User: The target is the ribonuclease P protein component from Bacillales: MQRRLRLTNRRDFQTVYRWGKSAANSQFVVYYRRNPNTERFRLGISASKKLGNAVVRNRLRRQIKEIVRLHVDQIQPQHDVIIIARKPSTAQDYWQMEKSLLHVLKRAGLLAGRR
The starting minibinder is: PSKEERMEALVAKFRGKMEDAIENLADSEEEKAKARAFVEEKVKEVEAFIEENIGKLSADELDDQAGSLLVDVHMELLAKLLGTKFAYPDDDDQ

Co-folded model of the target and the binder:
């Protein structure tokens, strides 16, 4: 995933949590806030130590990044977005995770119209 | 809507957001109970602030100030639920 699509500093994360909206399903929570200063969106990922060891957490981050990368053109631009993995996501394979991520993004109103 | 109705709606909105966070992010019933007790204590403090100031501040000023307090409670709750690290990216991938 390209660096310019990443939400990377602590202040930007705090701004999204503080002033943004949220949506959730069983596997993920998403926090989001409109950001007119970015052409696309910026993605932050939170995978707490409570989810497992570094191998488990790195797998989750990698899979979330790949799913979002493959749907970049379907995600609403000009937003800062944080995806928080919940414990049930650790049991999902890639295809289950993709379905779950798209579902929570749709609930947040972050998917452009497609099928 | 009156100032009282606006403040009740504002508090209810944040109680909902915080209950959702607890249900979504807490790992155990014990953690949920501790988080709910925290929320109840902090929201009571915000409600006391509202009661003390509702005759002194405009509806917009009260909304802004009480809203800011509720945001702070929400942020502290998230810090508790996400473990030690407030939700910053781990930079494990370049």
């Amino acid at each position: 995933m390209q660096r310019r699509l990443r939400l990377t500093n602590r202040r930007d994360f705090q701004t999204v949590y503080r002033w943004g909206k949220s949506a959730a399903n069983s596997q993920f929570v998403v926090y989001y806030r409109r950001n007119p200063n970015t052409e696309r969106f910026r993605l932050g990922i939170s995978a707490s130590k409570k989810l497992g060891n570094a191998v488990v957490r790195n797998r989750l981050r990698r899979q979330i990044k790949e799913i979002v990368r493959l749907h970049v053109d379907q995600i609403q631009p000009q937003h800062d977005v944080i995806i928080i993995a919940r414990k049930p996501s650790t049991a999902q394979d890639y295809w289950q995770m993709e379905k779950s991520l798209l579902h929570v993004l749709k609930r947040a109103g972050l998917l452009a119209g497609r099928r | 809507p009156s100032k009282e109705e606006r403040m009740e709606a504002l508090v209810a909105k944040f109680r909902g957001k915080m209950e959702d966070a607890i249900e979504n992010l807490a790992d155990s019933e014990e953690e949920k109970a501790k988080a709910r007790a925290f929320v109840e204590e902090k929201v009571k403090e915000v409600e006391a602030f509202i009661e003390e100031n509702i005759g002194k501040l405009s509806a917009d000023e009260l909304d802004d100030q009480a809203g800011s307090l509720l945001v702070d409670v929400h942020m502290e709750l998230l810090a508790k639920l996400l473990g030690t690290k407030f939700a910053y990216p781990d930079d494990d991938d370049q």
Where do they meet?

Reply: The site spans the target's helical Arg10, Phe13, Gln14, Tyr17 and Arg18, strand residues including Tyr31 and Ile84, and a basic region around Lys49, Lys50 and Arg86. All structures and binding effects here are computed, not measured. Each candidate carries substitutions in the binder and is compared with the reference, the best design so far.

User: Do Lys17 to Asn, Asp72 to Glu, Met75 to Pro and Asp90 to Gly together enhance affinity?

Reply: No, predicted affinity is diminished, and no reliable pose emerges. In the reference, Met75 rests against target Tyr17 and Asp90 pairs with target Arg57 and Arg61, while Lys17 and Asp72 make little contact. Proline may disrupt helix 3, but no substitution is isolated.

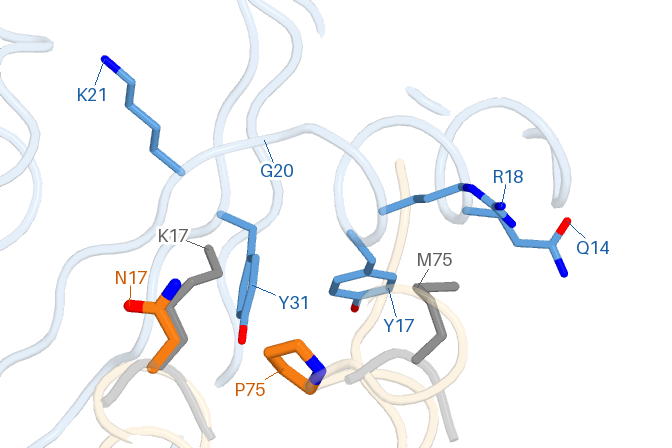
Lys17 to Asn and Met75 to Pro, overlaid on the reference pose near target Tyr17 and Gly20, with old side chains gray, new ones orange and target residues blue. In every panel, a dashed line is a polar contact in that particular model; only those that persist from model to model count as bonds in the text.

User: Does Glu31 to Leu damage binding?

Reply: It doesn't; predicted binding is stable, and the reference stays. A salt bridge from helix 2 to target Lys50 becomes a glancing contact, and binder Asp90 loses target Arg61. Neither pairing seems essential here.

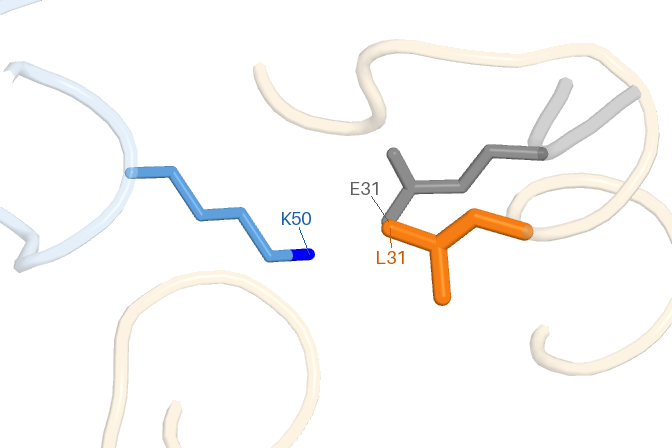
Glu31 to Leu beside target Lys50.

User: What is the expected outcome of Asn24 to Ala?

Reply: Probably much improved binding, making this the reference. In helix 1, alanine gives up asparagine's packing against target Val29 and Arg86 but keeps the backbone hydrogen bond to Arg86. The binder shifts: its Asp63 pairs with target Arg18, Val71 meets target Tyr17, and Leu82 bonds backbone to backbone with target Lys49. The smaller side chain may allow better seating.

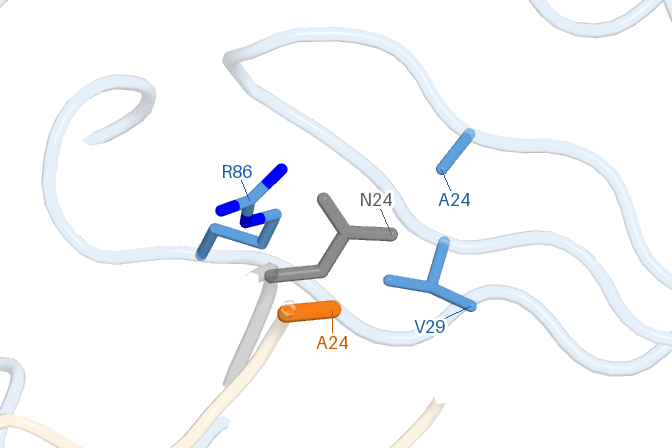
Asn24 to Ala near target Val29 and Arg86.

User: Do Pro1 to Met, Glu23 to Gln, Ser68 to Leu and Tyr88 to Trp enhance affinity?

Reply: Yes, predicted affinity is enhanced, and all four carry forward. Trp88, in the binder's tail, keeps tyrosine's contacts with target Arg10 and Phe13 and adds Asn9. Met1 stays clear, Gln23 grazes target Arg86, and Leu68 brushes target Gln14 and Arg18. This candidate alone cannot apportion the credit.

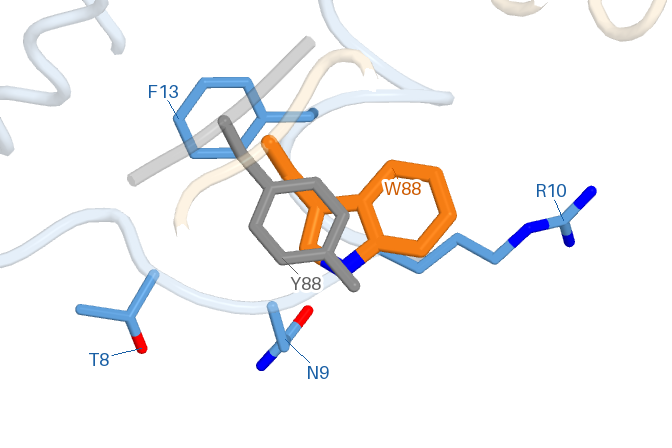
Tyr88 to Trp beside target Asn9, Arg10 and Phe13.

User: Assess whether Phe14 to His, Leu68 to Ser, His74 to Phe and Pro89 to Phe damage binding.

Reply: They do; predicted binding suffers badly. Position 14 moves from target Arg18 to Tyr17, Ser68 only grazes target Arg18, Phe74 cannot keep histidine's hydrogen bond to target Tyr31, and position 89 trades target Phe13 for Asn9 and Arg10. The pose shifts, weakening other contacts with target Tyr17, so blame is uncertain.

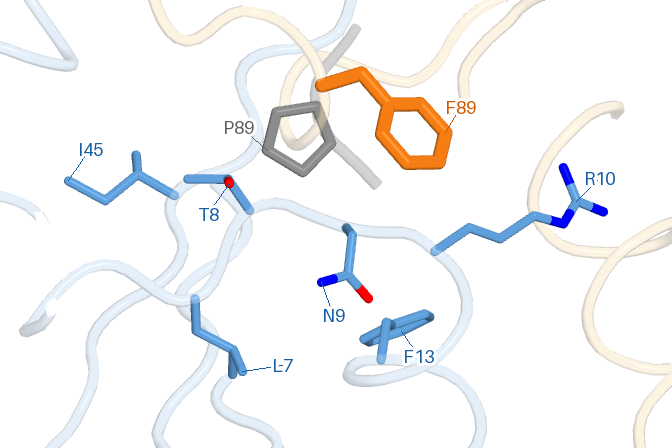
Pro89 to Phe near target Asn9, Arg10 and Phe13.

User: What should I expect from Asp63 to Glu?

Reply: Probably greatly diminished binding, with no dependable pose. Asp63, in helix 3, forms a salt bridge with target Arg18. Glutamate keeps the charge but is one carbon longer, suggesting that reach matters.

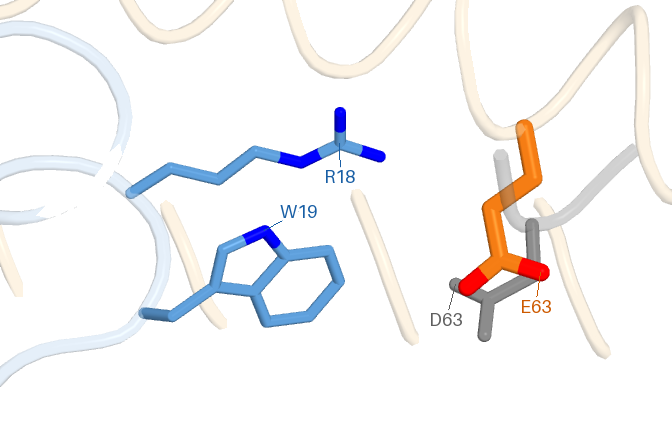
Asp63 to Glu near target Arg18 and Trp19.

User: Does Gly83 to Glu enhance affinity?

Reply: No, predicted affinity falls sharply. The loop glycine grazes target Lys49; glutamate lies against Lys50 instead. Downstream, binder Ala87, Trp88 and Pro89 each lose a contact, so glycine's flexibility may help position the tail.

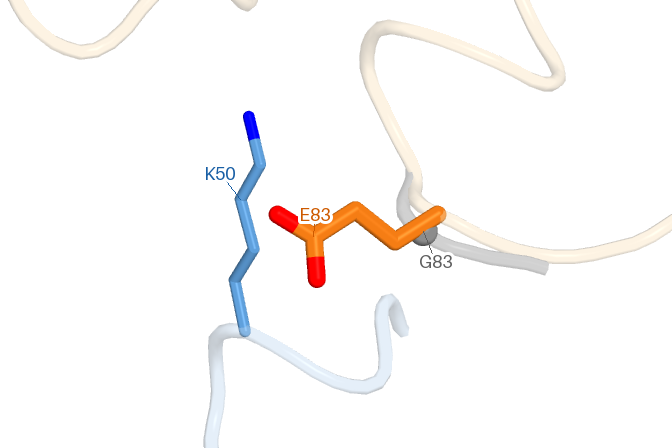
Gly83 to Glu beside target Lys50.

User: Does Leu82 to Glu harm binding?

Reply: It does; predicted binding suffers severely, and the pose becomes uncertain. Leu82, ending helix 3, nestles against target Ser48 and makes backbone hydrogen bonds with Ser48 and Lys49. A charge may be costly in that close fit.

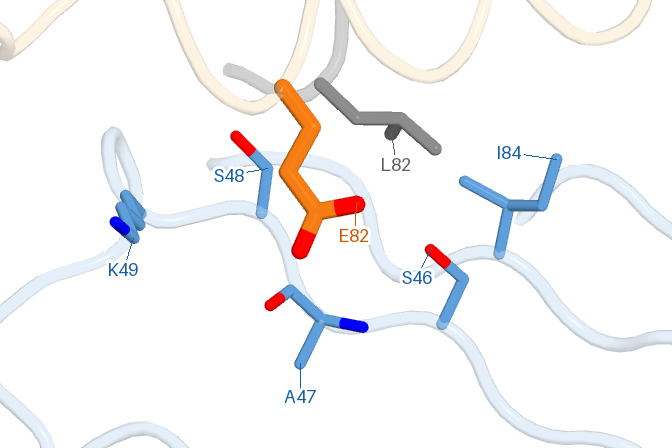
Leu82 to Glu near target Ser48, Lys49 and Ile84.

User: What is the expected outcome of Ala21 to Tyr?

Reply: Probably much weaker binding, without a trustworthy pose. This helix 1 alanine just reaches target Tyr31, and there may be no room for a ring.

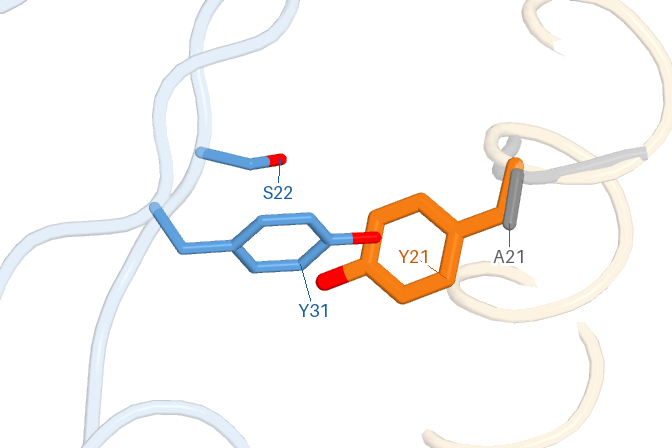
Ala21 to Tyr, overlaid on the reference pose near target Ser22 and Tyr31.

User: Do Ala21 to Glu, Val71 to Gln, Leu82 to His and Ala87 to Lys enhance affinity?

Reply: No, predicted affinity is greatly diminished, and no convincing pose remains. All four put polar groups at nonpolar positions, including Val71 against target Gln14, Tyr17 and Arg18, and Ala87 against target Tyr17. Burying them may be costly, though their effects cannot be separated.

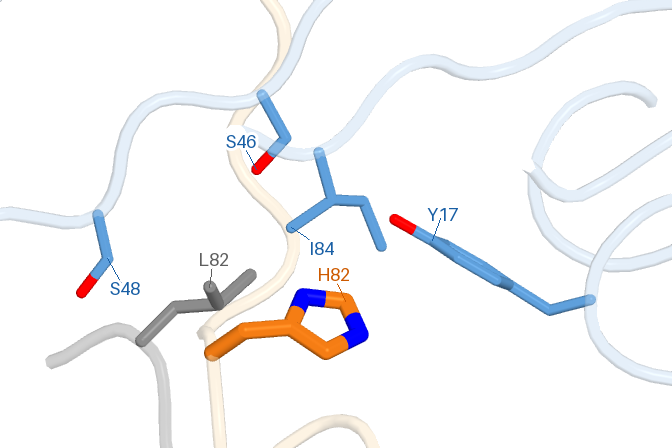
Leu82 to His near target Ser46, Ser48 and Ile84.

User: Assess whether Trp88 to Tyr damages binding.

Reply: It does; predicted binding suffers. Tyrosine still meets target Arg10 and Phe13 but misses Asn9. This isolated reversal supports tryptophan's contribution, probably through its broader ring surface.

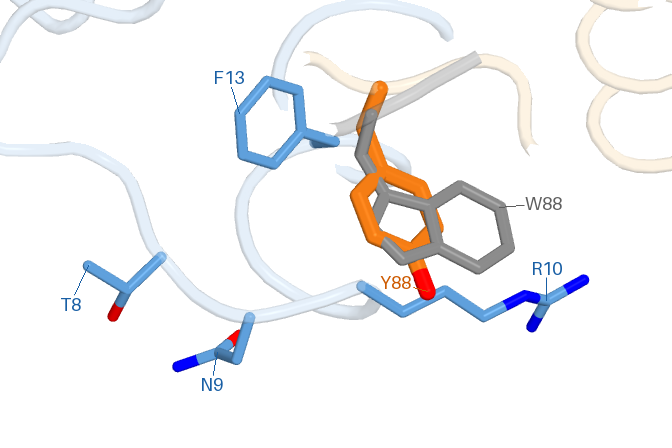
Trp88 to Tyr beside target Asn9, Arg10 and Phe13.

User: What should I expect from Leu82 to Ser?

Reply: Probably far weaker binding. The backbone hydrogen bond to target Ser48 survives, but the packing there and the bond to Lys49 go, and the binder's tail loosens. Alongside glutamate, this suggests a need for nonpolar bulk, beyond merely avoiding charge.

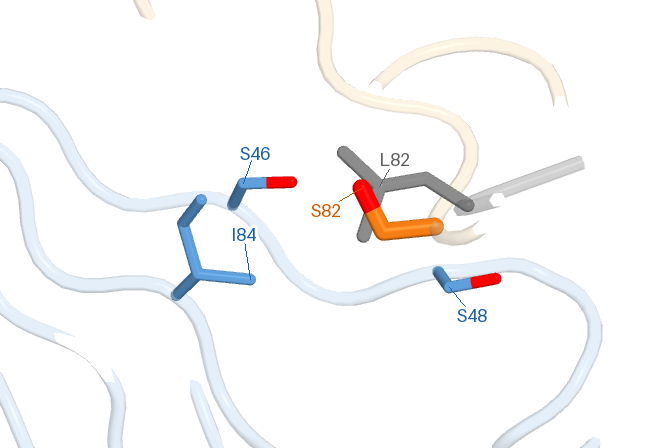
Leu82 to Ser near target Ser46, Ser48 and Ile84.

User: Do Glu40 to Asp, Asn53 to Gln, Asp72 to Asn and Pro89 to Gln enhance affinity?

Reply: No, predicted affinity is comparable, so none carries forward. Positions 40 and 53, in helix 2, make no lasting target contact. Asn72 keeps the hydrogen bond to target Gln14 without the salt bridge to Arg10, and Gln89 loses proline's contact with target Phe13.

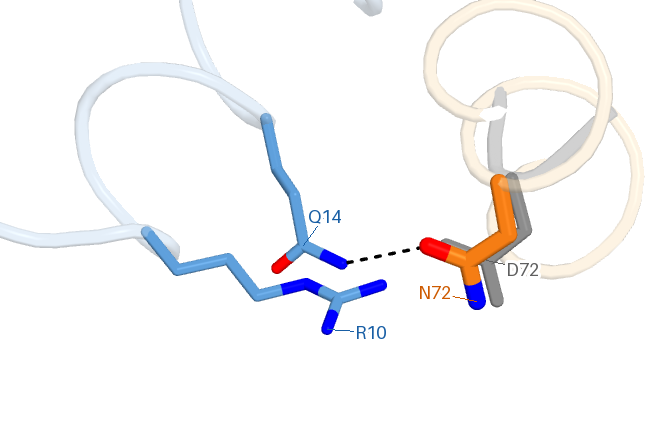
Asp72 to Asn near target Arg10 and Gln14.

User: Does Asp72 to Asn alone damage binding?

Reply: It doesn't; predicted binding improves, giving a new reference. This helix 3 residue again keeps target Gln14 and gives up Arg10, which doesn't explain the gain. The accompanying substitutions apparently offset the benefit before.

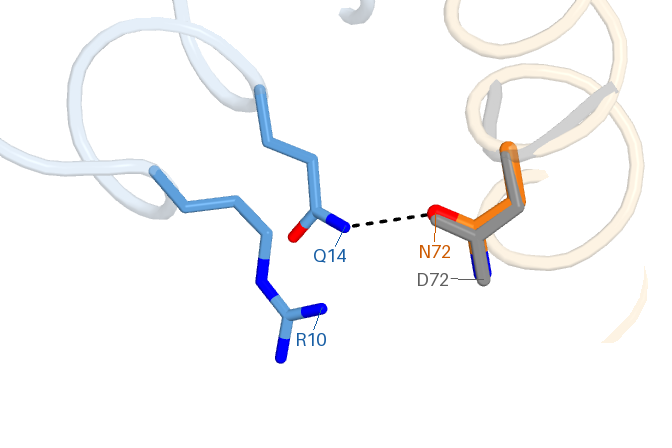
Asp72 to Asn alone, with target Arg10 and Gln14.

User: What is the expected outcome of Lys17 to Trp?

Reply: Probably greatly diminished binding. From helix 1, lysine hydrogen bonds to the backbone of target Tyr17 and Gly20. Tryptophan replaces those bonds with broad packing, while binder His74 and Ala87 lose their packing against target Tyr17. The added surface seemingly cannot compensate.

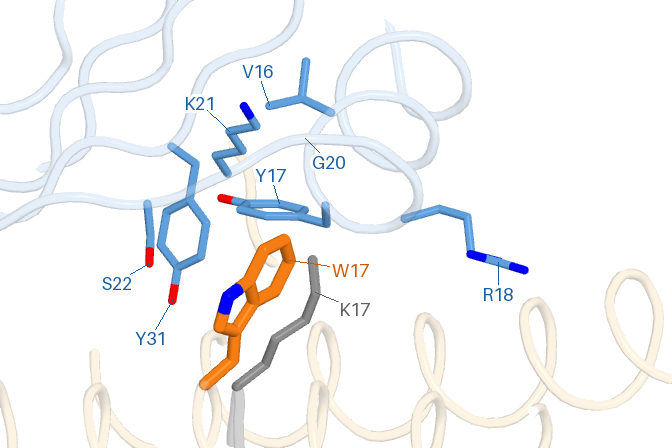
Lys17 to Trp near target Tyr17, Gly20, Lys21 and Tyr31.

User: Does Glu31 to Ala enhance affinity?

Reply: No, predicted affinity is diminished. The salt bridge to target Lys50 vanishes with nothing replacing it. Leucine, tolerated in an earlier reference, still grazed that lysine, so length may matter as well as charge.

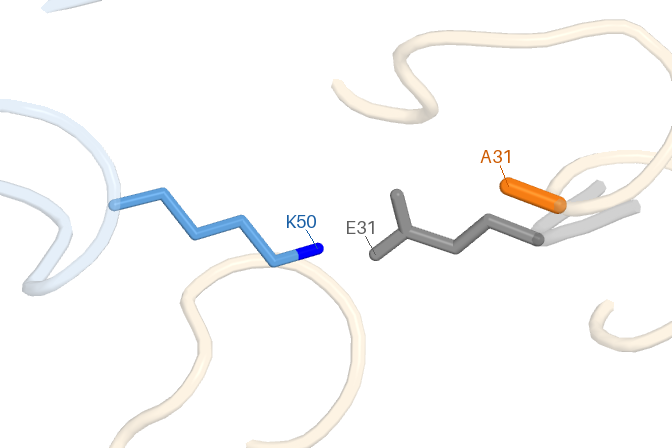
Glu31 to Ala beside target Lys50.

User: Do Glu31 to Gln, Val71 to Phe, Leu78 to Val and Ala87 to Phe damage binding?

Reply: They do; predicted binding suffers heavily. Gln31 loses target Lys50, and the shorter Val78 loses target Tyr17. Phe71 keeps valine's partners and Phe87 adds target Ile84, but the pose shifts and binder Asp27 also loses Lys50. The larger rings may displace the binder, though neither is isolated.

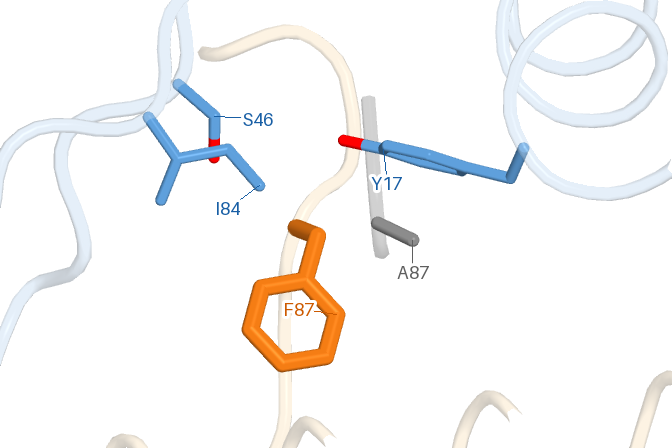
Ala87 to Phe near target Tyr17, Ser46 and Ile84.

User: Which design is best overall?

Reply: The one combining Pro1 to Met, Glu23 to Gln, Asn24 to Ala, Ser68 to Leu, Asp72 to Asn and Tyr88 to Trp, with a confidently modelled interface and far better predicted binding than the start: MSKEERMEALVAKFRGKMEDAIQALADSEEEKAKARAFVEEKVKEVEAFIEENIGKLSADELDDQAGLLLVNVHMELLAKLLGTKFAWPDDDDQ

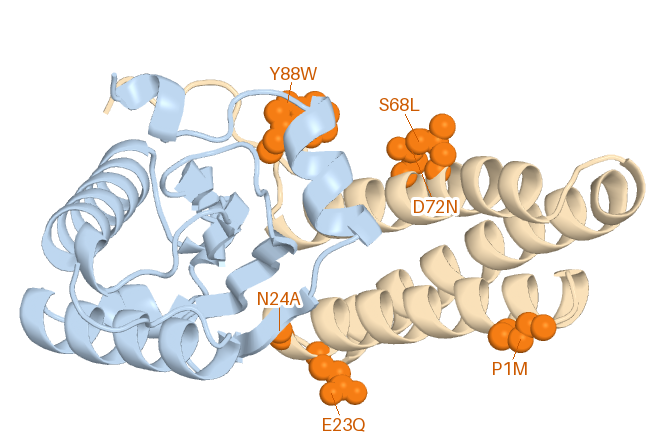
The final complex, with the target pale blue, the binder pale orange and side chains differing from the start as orange spheres.

User: What does this target want from a binder?

Reply: The predictions favor nonpolar Val71, Met75, Leu78 and Ala87 around target Tyr17, with His74 bonding to target Tyr31, though these are never varied singly. Single substitutions support leucine at 82 against target Ser48, tryptophan at 88 against target Arg10 and Phe13, alanines at 21 and 24, and glycine at 83.

Among polar contacts, they favor Lys17 reaching the target backbone, short Asp63 at target Arg18, neutral Asn72 at target Gln14, and Glu31 rather than alanine at target Lys50. They argue against bulky rings at binder positions 17 and 21, polar residues at 82, and adding acids simply because the target is basic.